The target was the molybdenum cofactor biosynthesis protein MoaD from Actinomycetaceae.

Target sequence: MATIRFFAGAAEAAGRSTVSVESAPTVARLLQQVSEGNDVLEKVISRSLLLAEGKKVLPTDSAESIDTLDVLPPFAGG

Starting minibinder sequence: HLSPKERARRQGAQALGIIAIDAIKKRKKKSKPKAVKEIIRIAERLKSPRSDKEALKLLKKLARALKKNGVEFNAEVVEHIKEGFNQ

Predicted structure:
Amino acid sequence: MATIRFFAGAAEAAGRSTVSVESAPTVARLLQQVSEGNDVLEKVISRSLLLAEGKKVLPTDSAESIDTLDVLPPFAGG
Amino acid sequence: HLSPKERARRQGAQALGIIAIDAIKKRKKKSKPKAVKEIIRIAERLKSPRSDKEALKLLKKLARALKKNGVEFNAEVVEHIKEGFNQ
């Protein structure tokens, strides 16, 4: 199980700020469990900085050992 | 009270504080107790700073404290949050 935390606009797009999902091979697959069928969330995620324990990760990075993934969208509104 | 831009900046600062507290707590337990208390204090202040100038000062202070205590905090995270203040 892994925890995904969505901040600010990402939480608004996801409809919740925290979700638990099954572990996945990659960060992209981990996020797909939440974003599948939600085009708005998918676009927000594509623009977001992704962090595992304070370190930037890429969608292609391994997620099997990730306990918490943070999704930080752009915080500037204009 | 807060404009949409100010709110977004404050949400960014708060996010950094939350992530930093988690990072220091998950370290290998060799951080000095005073250093942990200082980091937490700065992060709590980031929830309600008096101004954008104070928020930016606290962000820089937090980043410095984390680095000094061996918390590998990605510089891109700090820049991501700071961009909201540099409009």

All structures and outcomes described here were predicted by a model, and none was tested experimentally.

The first step made three mutations in the binder: Ala15→Leu in helix 1, and Glu76→Phe and Ile81→Tyr in helix 4. Ala15 had rested against target Phe7, Glu76 had formed a salt bridge with target Lys56, and Ile81 had touched target Phe75. The interaction with the target was predicted to suffer, and the starting design remained the running best. The variant could not be placed reliably on the target. Added bulk may have crowded the interface, but no single mutation could be blamed.

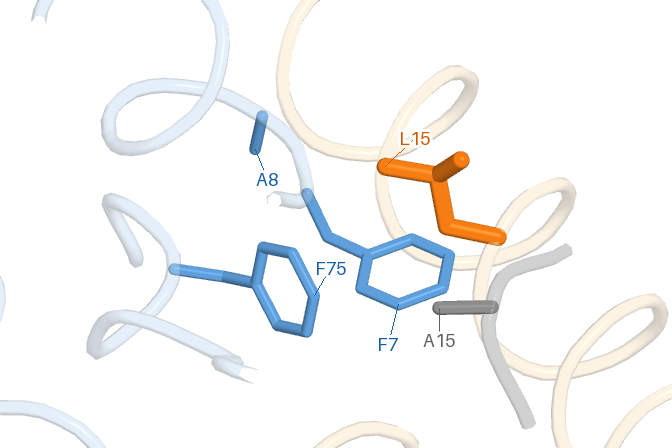
Binder Ala15→Leu beside target Phe7, Ala8 and Phe75, with the old side chain in gray, the new one in orange and target residues in blue. Each close-up shows one of several predicted models, with close polar atoms joined by dashes; the text follows the consensus of the predictions, so the two can differ.

Step 2 combined Ile19→Tyr, His80→Met and Gln87→Tyr. Binder Ile19 had nestled among target Phe7, Leu51, Asp70 and Leu72. Binder His80 had lain against target Leu49 and Phe75 and hydrogen-bonded to the target backbone at Leu72 and Pro73, whereas Gln87 had no lasting partner. The result was a large loss of predicted affinity, and the mutations were dropped. No trustworthy complex emerged. Methionine could not reproduce histidine's hydrogen bonds, and tyrosine may have been too large for position 19.

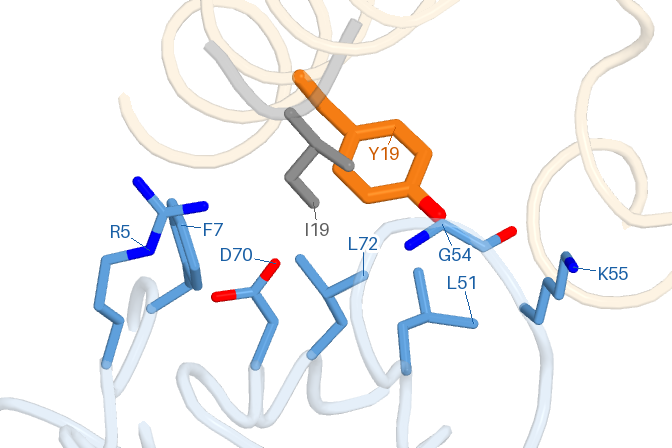
Binder Ile19→Tyr among target residues including Phe7, Leu51, Asp70 and Leu72.

Step 3 introduced Gly12→Ala, Asp22→Thr and Asn74→Asp. In binder helix 1, Gly12 had grazed target Phe75 and Asp22 had formed a salt bridge with target Arg5. Asn74, in a binder loop, had only brushed target Gly54, Lys55 and Lys56. Per the model, the trio probably enhanced recognition of the target, and this variant became the running best.

Ala12 now pressed against target Phe75, Thr22 hydrogen-bonded to target Arg5, and Asp74 lay against target Lys55 while hydrogen-bonding to the backbone of target Lys56. Binder Ala15 also reached target Phe75, and binder Lys26 gained a salt bridge with target Glu53. A methyl group against an aromatic ring and a better-anchored loop were both plausible contributors, though their effects could not be separated.

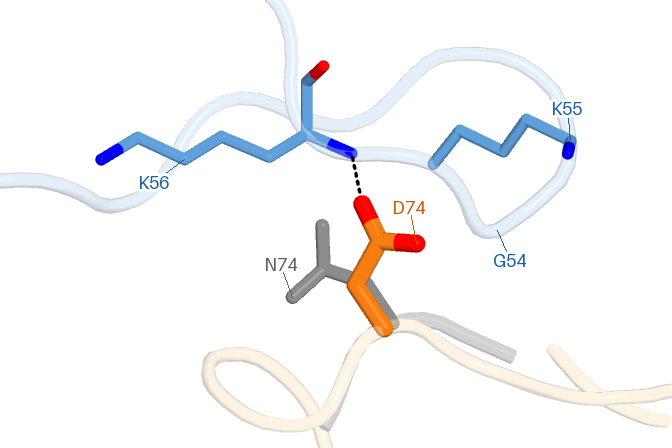
Binder Asn74→Asp beside target Gly54, Lys55 and Lys56.

Step 4 tried Ala8→Thr, Asp74→Asn and His80→Leu. Binder Ala8 had touched target Phe75 and Ala76, Asp74 had held the target's Lys55–Lys56 loop, and His80 had bonded to the backbone of target Leu72 and Pro73. The modelled interaction suffered, so the variant was set aside. Thr8 kept only target Phe75, Asn74 touched target Lys56 without the hydrogen bond, and Leu80 met target Leu72 and Phe75 but could not bond to the backbone. Losing these polar anchors was a likely cause.

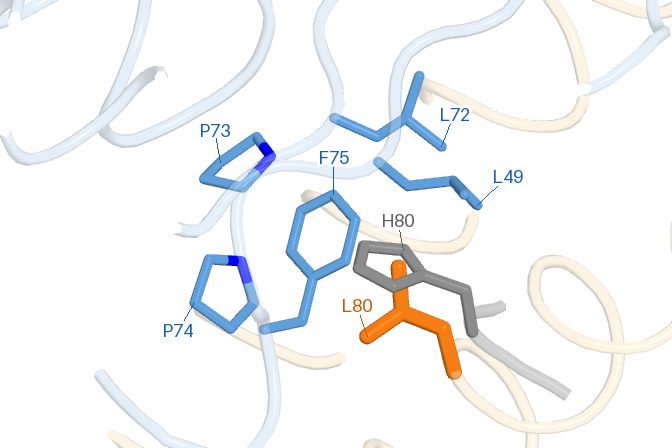
Binder His80→Leu with target Leu49, Leu72, Pro73, Pro74 and Phe75.

Step 5 brought together Ile18→Gln, Asp74→Glu and Val77→Trp. Binder Ile18 had leaned on target Phe7, Asp74 had engaged target Lys55 and Lys56, and Val77 had sat on Leu49 and Leu51 in a target strand. Predicted affinity fell, and the running best stood. The model gave no dependable arrangement for the pair. Tryptophan may have overfilled the space above the leucines, or the longer glutamate may have misplaced its carboxylate.

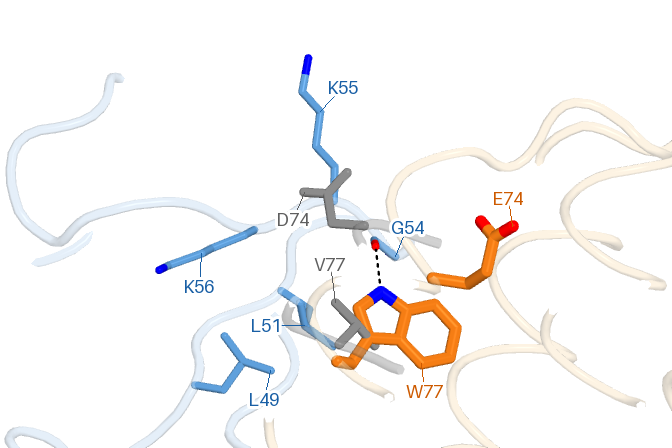
Binder Val77→Trp and Asp74→Glu with target Leu49, Leu51, Gly54, Lys55 and Lys56.

Step 6 paired Thr22→Trp with His80→Val. Binder Thr22 had hydrogen-bonded to target Arg5, and His80 had combined its backbone bonds with packing against target Leu49, Leu72 and Phe75. Per the model, the pair probably impaired recognition severely, and it was discarded. The binding geometry was left uncertain. Neither a short, nonpolar valine nor a bulky tryptophan seemed likely to preserve the polar contacts of the residue it replaced.

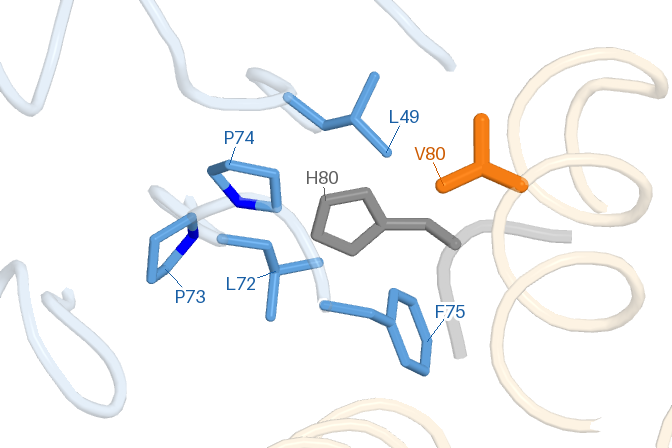
Binder His80→Val with target Leu49 and the stretch from Leu72 to Phe75.

Step 7 made Ala15→Lys and Ile18→Leu in binder helix 1. Both original residues had touched target Phe7, and Ala15 had also met target Phe75. The predicted interaction suffered greatly, and neither mutation was kept. No convincing docked structure was obtained. A long, charged lysine beside these aromatic rings was the likelier culprit, although it was not tested alone.

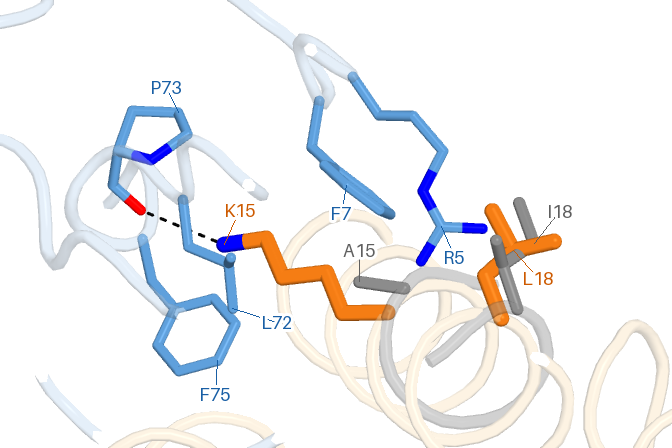
Binder Ala15→Lys and Ile18→Leu near target Arg5, Phe7 and Phe75.

Step 8 tested Glu72→Asp alone, at a binder loop position with no persistent target contact in the running best. Predicted affinity was about level, and Glu72 was retained. The aspartate found no stable partner either, so shortening this side chain while keeping its charge presumably mattered little.

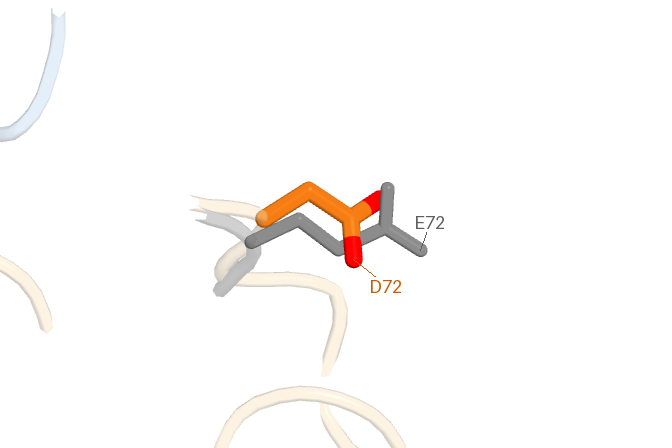
Binder Glu72→Asp, with no target residue near enough to be drawn.

Step 9 made the single mutation Ile18→Thr, where the binder's isoleucine had lain against target Phe7. Per the model, it probably enhanced recognition, and it joined the running best. Threonine still touched target Phe7, so the contacts did not explain the gain. One possibility was that a smaller, partly polar side chain with the same β-branching better suited a site close to target Arg5.

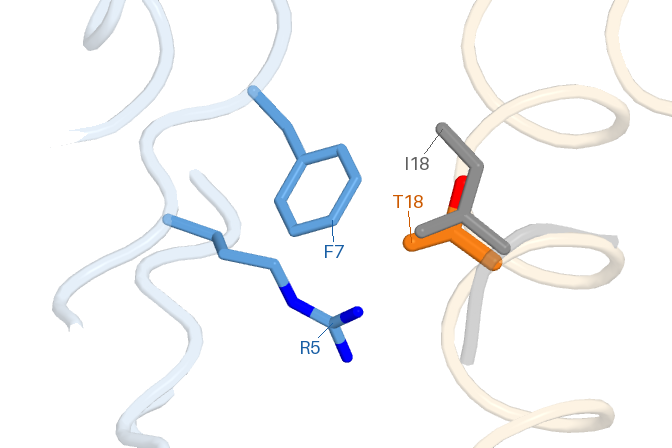
Binder Ile18→Thr beside target Arg5 and Phe7.

Step 10 tried Ile81→Met in binder helix 4, where isoleucine had only skimmed target Leu72 and Phe75. The interaction was predicted to suffer, and Ile81 stayed. Methionine settled against target Leu72, but binder Pro4 lost its contact with target Gly77, and binder Asp74 no longer packed against target Lys55. The longer side chain may have gained its local contact by nudging the rest of the binder out of position.

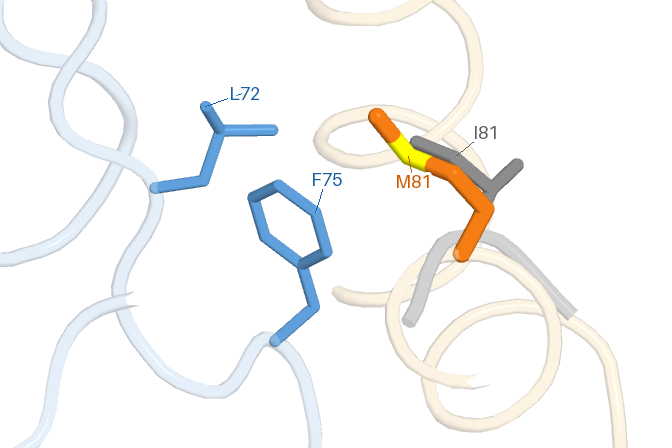
Binder Ile81→Met beside target Leu72 and Phe75.

Step 11 made Glu76→Asp, shortening the binder side chain that had formed a salt bridge with target Lys56. The outcome was near parity in predicted affinity, and the running best was unchanged. Aspartate preserved both the packing and the salt bridge, suggesting that the flexible lysine could accommodate either length.

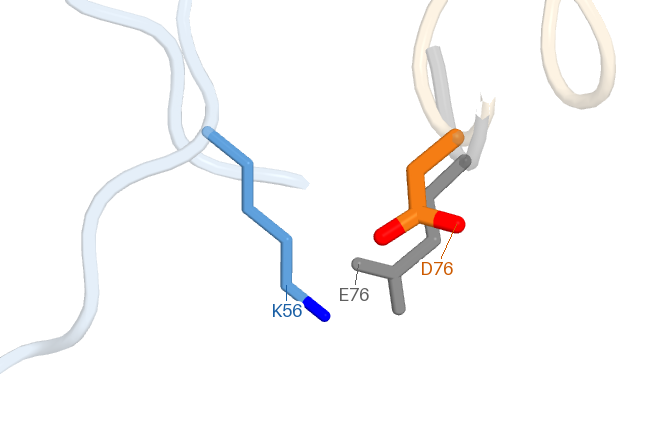
Binder Glu76→Asp beside target Lys56.

Step 12 combined Ala8→Phe and Thr18→Gln. Binder Ala8 had touched target Phe75, and Thr18 had touched target Phe7. Per the model, the mutations probably impaired recognition greatly, and they were rejected. Phe8 spread across target Phe75, Ala76 and Gly77, and Gln18 still met target Phe7. Binder Thr22 gained a contact with target Glu53, while Pro4 lost target Gly77. These contacts did not account for so large a loss, but they showed that a side chain could reach more of the target without the design improving.

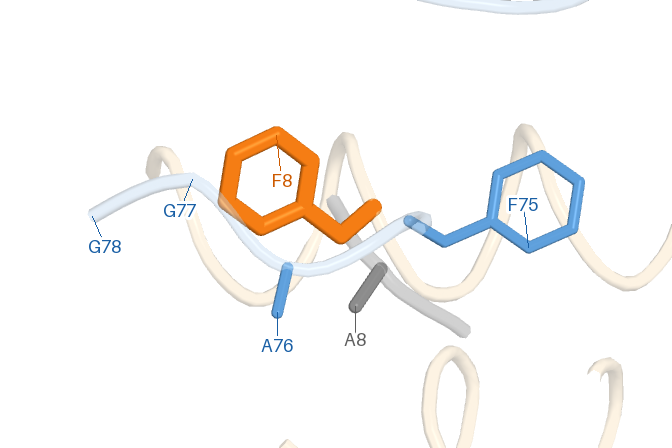
Binder Ala8→Phe with target Phe75, Ala76, Gly77 and Gly78.

Step 13 introduced Ile19→Ser and Glu76→Tyr. In the running best, binder Ile19 had made only glancing contact with target Arg5, Leu51 and Asp70, while Glu76 had paired with target Lys56. The computed interaction suffered heavily, and the variant was dropped. Its position on the target could not be established. Serine may have left the hydrophobic surface near target Leu51 uncovered, or an aromatic ring may have fitted poorly at binder position 76.

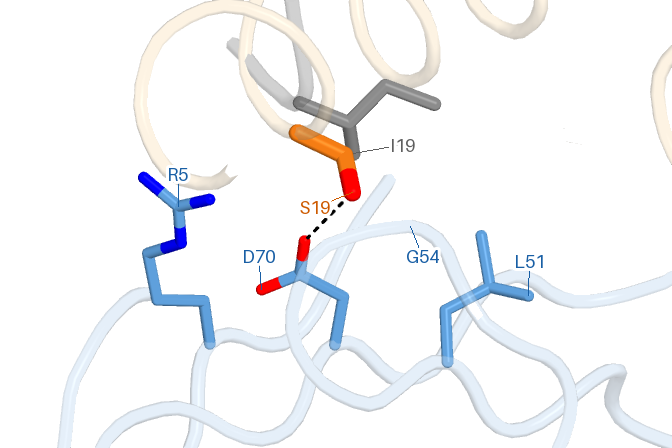
Binder Ile19→Ser with target Arg5, Leu51, Gly54 and Asp70.

Step 14 altered neighbouring binder loop residues with Glu72→Asp and Phe73→Asp. Glu72 had lacked a regular partner, whereas Phe73 had rested on target Gly54. Predicted affinity dropped sharply, and the running best stood. No reliable bound structure was found. Because Glu72→Asp alone had been about neutral, suspicion fell on position 73, where a small, charged aspartate would poorly replace a ring lying against the target's glycine.

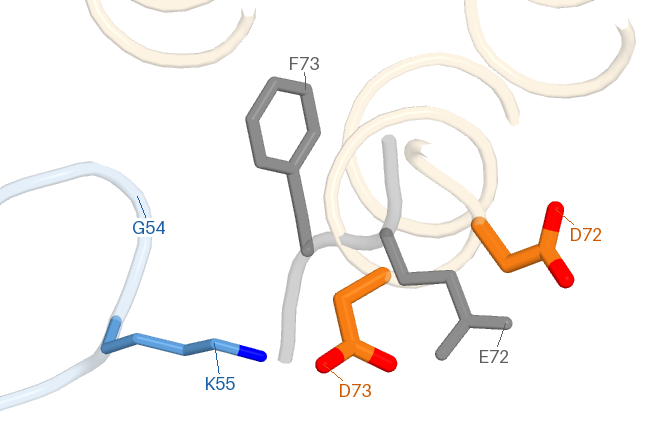
Binder Phe73→Asp and Glu72→Asp, laid onto the earlier design's pose, beside target Gly54 and Lys55.

Step 15 tested Gln11→Val in binder helix 1, where glutamine had packed against target Ala8 and Phe75. Per the model, this probably impaired recognition, so Gln11 was kept. Valine touched the same target residues, but binder Pro4 lost target Gly77 and binder Ala8 lost target Phe75. The shorter, branched side chain may have changed how the start of the helix met the target's tail.

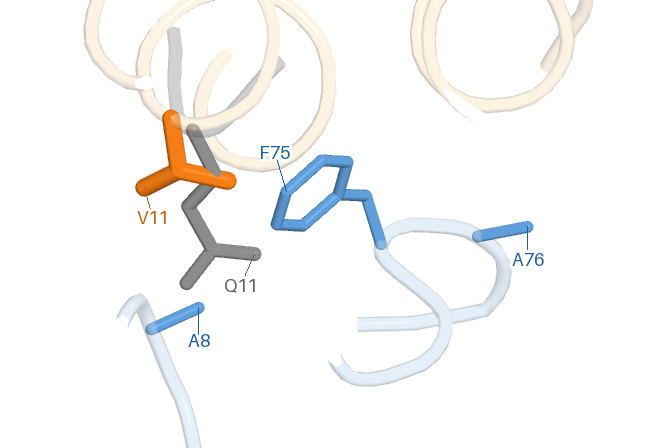
Binder Gln11→Val with target Ala8, Phe75 and Ala76.

Step 16 paired Glu6→Gln with Glu76→Pro. Binder Glu6 had made no sustained contact, and Glu76 had formed the salt bridge with target Lys56. The interaction was predicted to benefit, and both mutations entered the running best. Gln6 remained unengaged, while Pro76 lay against target Lys56 without a salt bridge. Binder Pro4 and Lys26 lost their packing on target Gly77 and Glu53, respectively, so the contacts offered no clear explanation. Proline may have steadied the beginning of helix 4, or the removal of negative charge may have helped.

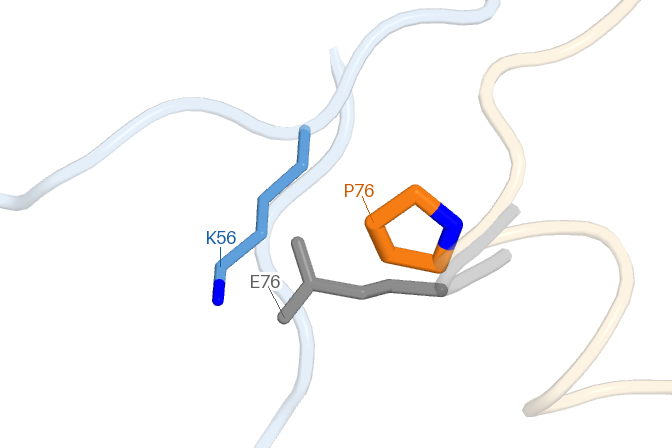
Binder Glu76→Pro beside target Lys56.

Step 17 combined Glu72→Asp and His80→Gln. Binder Glu72 had no fixed partner, while His80 had packed against target Leu49, Leu72 and Phe75 and bonded to the target backbone. A large loss of predicted affinity followed, and the variant was discarded. Asp72 grazed target Gly54. Gln80 kept the backbone hydrogen bonds but no longer packed against target Leu72. Binder Pro76 and Ile81 gained contacts with target Leu49 and Phe75, respectively, but Ile19 lost target Leu51. Hydrogen bonding alone was apparently no substitute for the fit of the histidine ring.

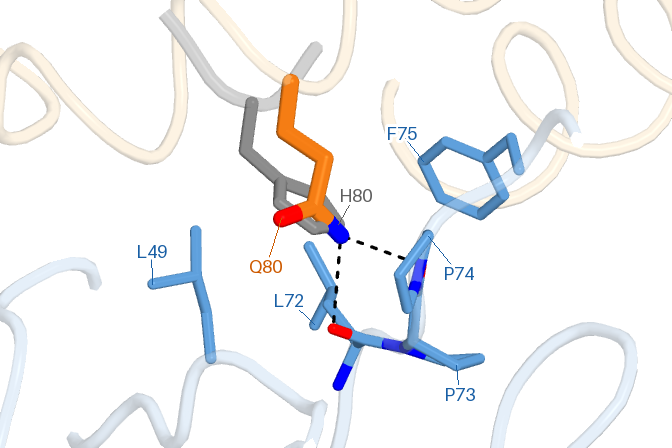
Binder His80→Gln with target Leu49, Leu72, Pro73, Pro74 and Phe75.

Step 18 made Ser31→Leu and His80→Gln. Ser31 lay in a binder loop without lasting target contact, and His80 had occupied its site among target Leu49, Leu72 and Phe75. Per the model, the pair probably impaired recognition, and it was not adopted. Leu31 found no partner, and Gln80 again kept the hydrogen bonds while losing the packing on target Leu72. New contacts from binder Pro4, Lys26 and Pro76 seemingly did not make up for the missing ring.

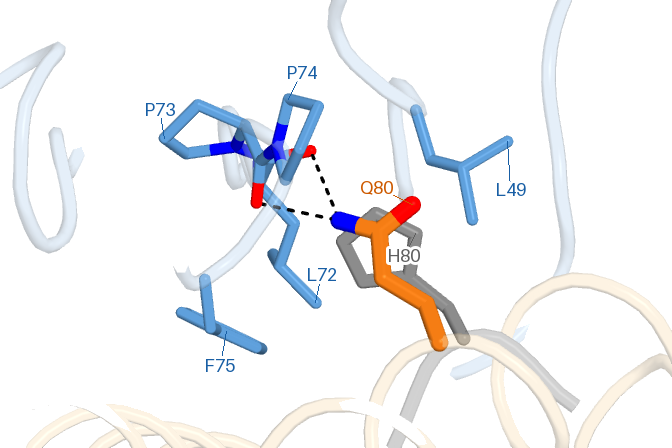
Binder His80→Gln beside target Leu49 and the segment from Leu72 to Phe75.

Step 19 tried Lys32→Ser, Glu72→Asp and His80→Gln. Of these binder residues, only His80 had steadily engaged the target, at Leu49, Leu72, Pro73 and Phe75. The predicted interaction suffered greatly, and the running best stood. Ser32 made no lasting contact, Asp72 brushed target Lys55, and Gln80 behaved as before. Despite contacts gained elsewhere, binder Ile19 again lost target Leu51. His80→Gln was the common suspect in steps 17 to 19, although it was never isolated, and the larger losses alongside Glu72→Asp hinted that this mutation was not harmless in every setting.

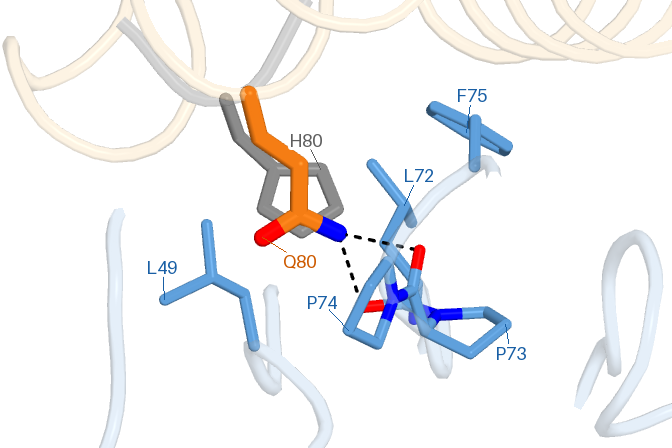
Binder His80→Gln near target Leu49, Leu72, Pro73 and Phe75.

The best design overall came from step 16 and carried Glu6→Gln, Gly12→Ala, Ile18→Thr, Asp22→Thr, Asn74→Asp and Glu76→Pro. It was predicted to be far better than the starting design, and its interface was modelled with confidence.

Final minibinder sequence: HLSPKQRARRQAAQALGTIAITAIKKRKKKSKPKAVKEIIRIAERLKSPRSDKEALKLLKKLARALKKNGVEFDAPVVEHIKEGFNQ

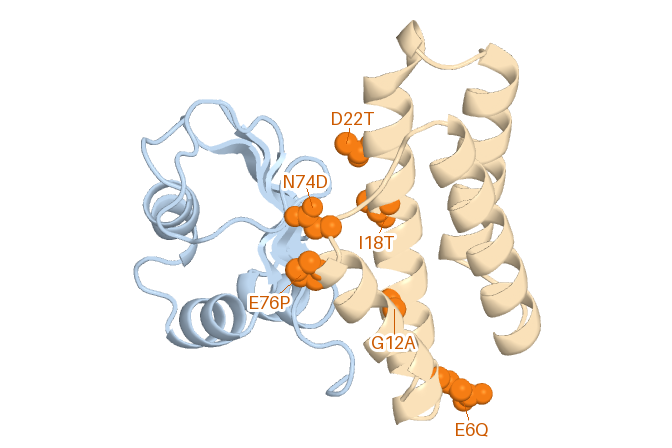
The whole final complex, with the target in pale blue, the binder in pale orange and side chains that differ from the start as orange spheres.

The predictions favored a binder that laid compact side chains from helix 1 against target Phe7 and Phe75: alanine at positions 8, 12 and 15 and threonine at 18, with glutamine preferred over valine at 11. Binder Ile19 and Val77 supplied medium-sized hydrophobic groups for the patch formed by target Leu49, Leu51 and Leu72. At binder position 80, histidine combined ring packing with hydrogen bonds to the backbone of target Leu72 and Pro73, and every variant lacking it fared worse.

Around this core, the favored design paired binder Thr22 with target Arg5 and binder Lys26 with target Glu53. Binder Phe73 and Asp74 held the target loop from Gly54 to Lys56 through packing and hydrogen bonds to its backbone. Binder position 76 accepted proline and did not need a salt bridge. The predictions argued against methionine at 81 and, on the less direct evidence of combined mutations, against larger side chains at 8, 15, 22 and 77, aromatic rings at 19 and 76, and trading the hydrophobic residues at 19 and 73 for small polar ones.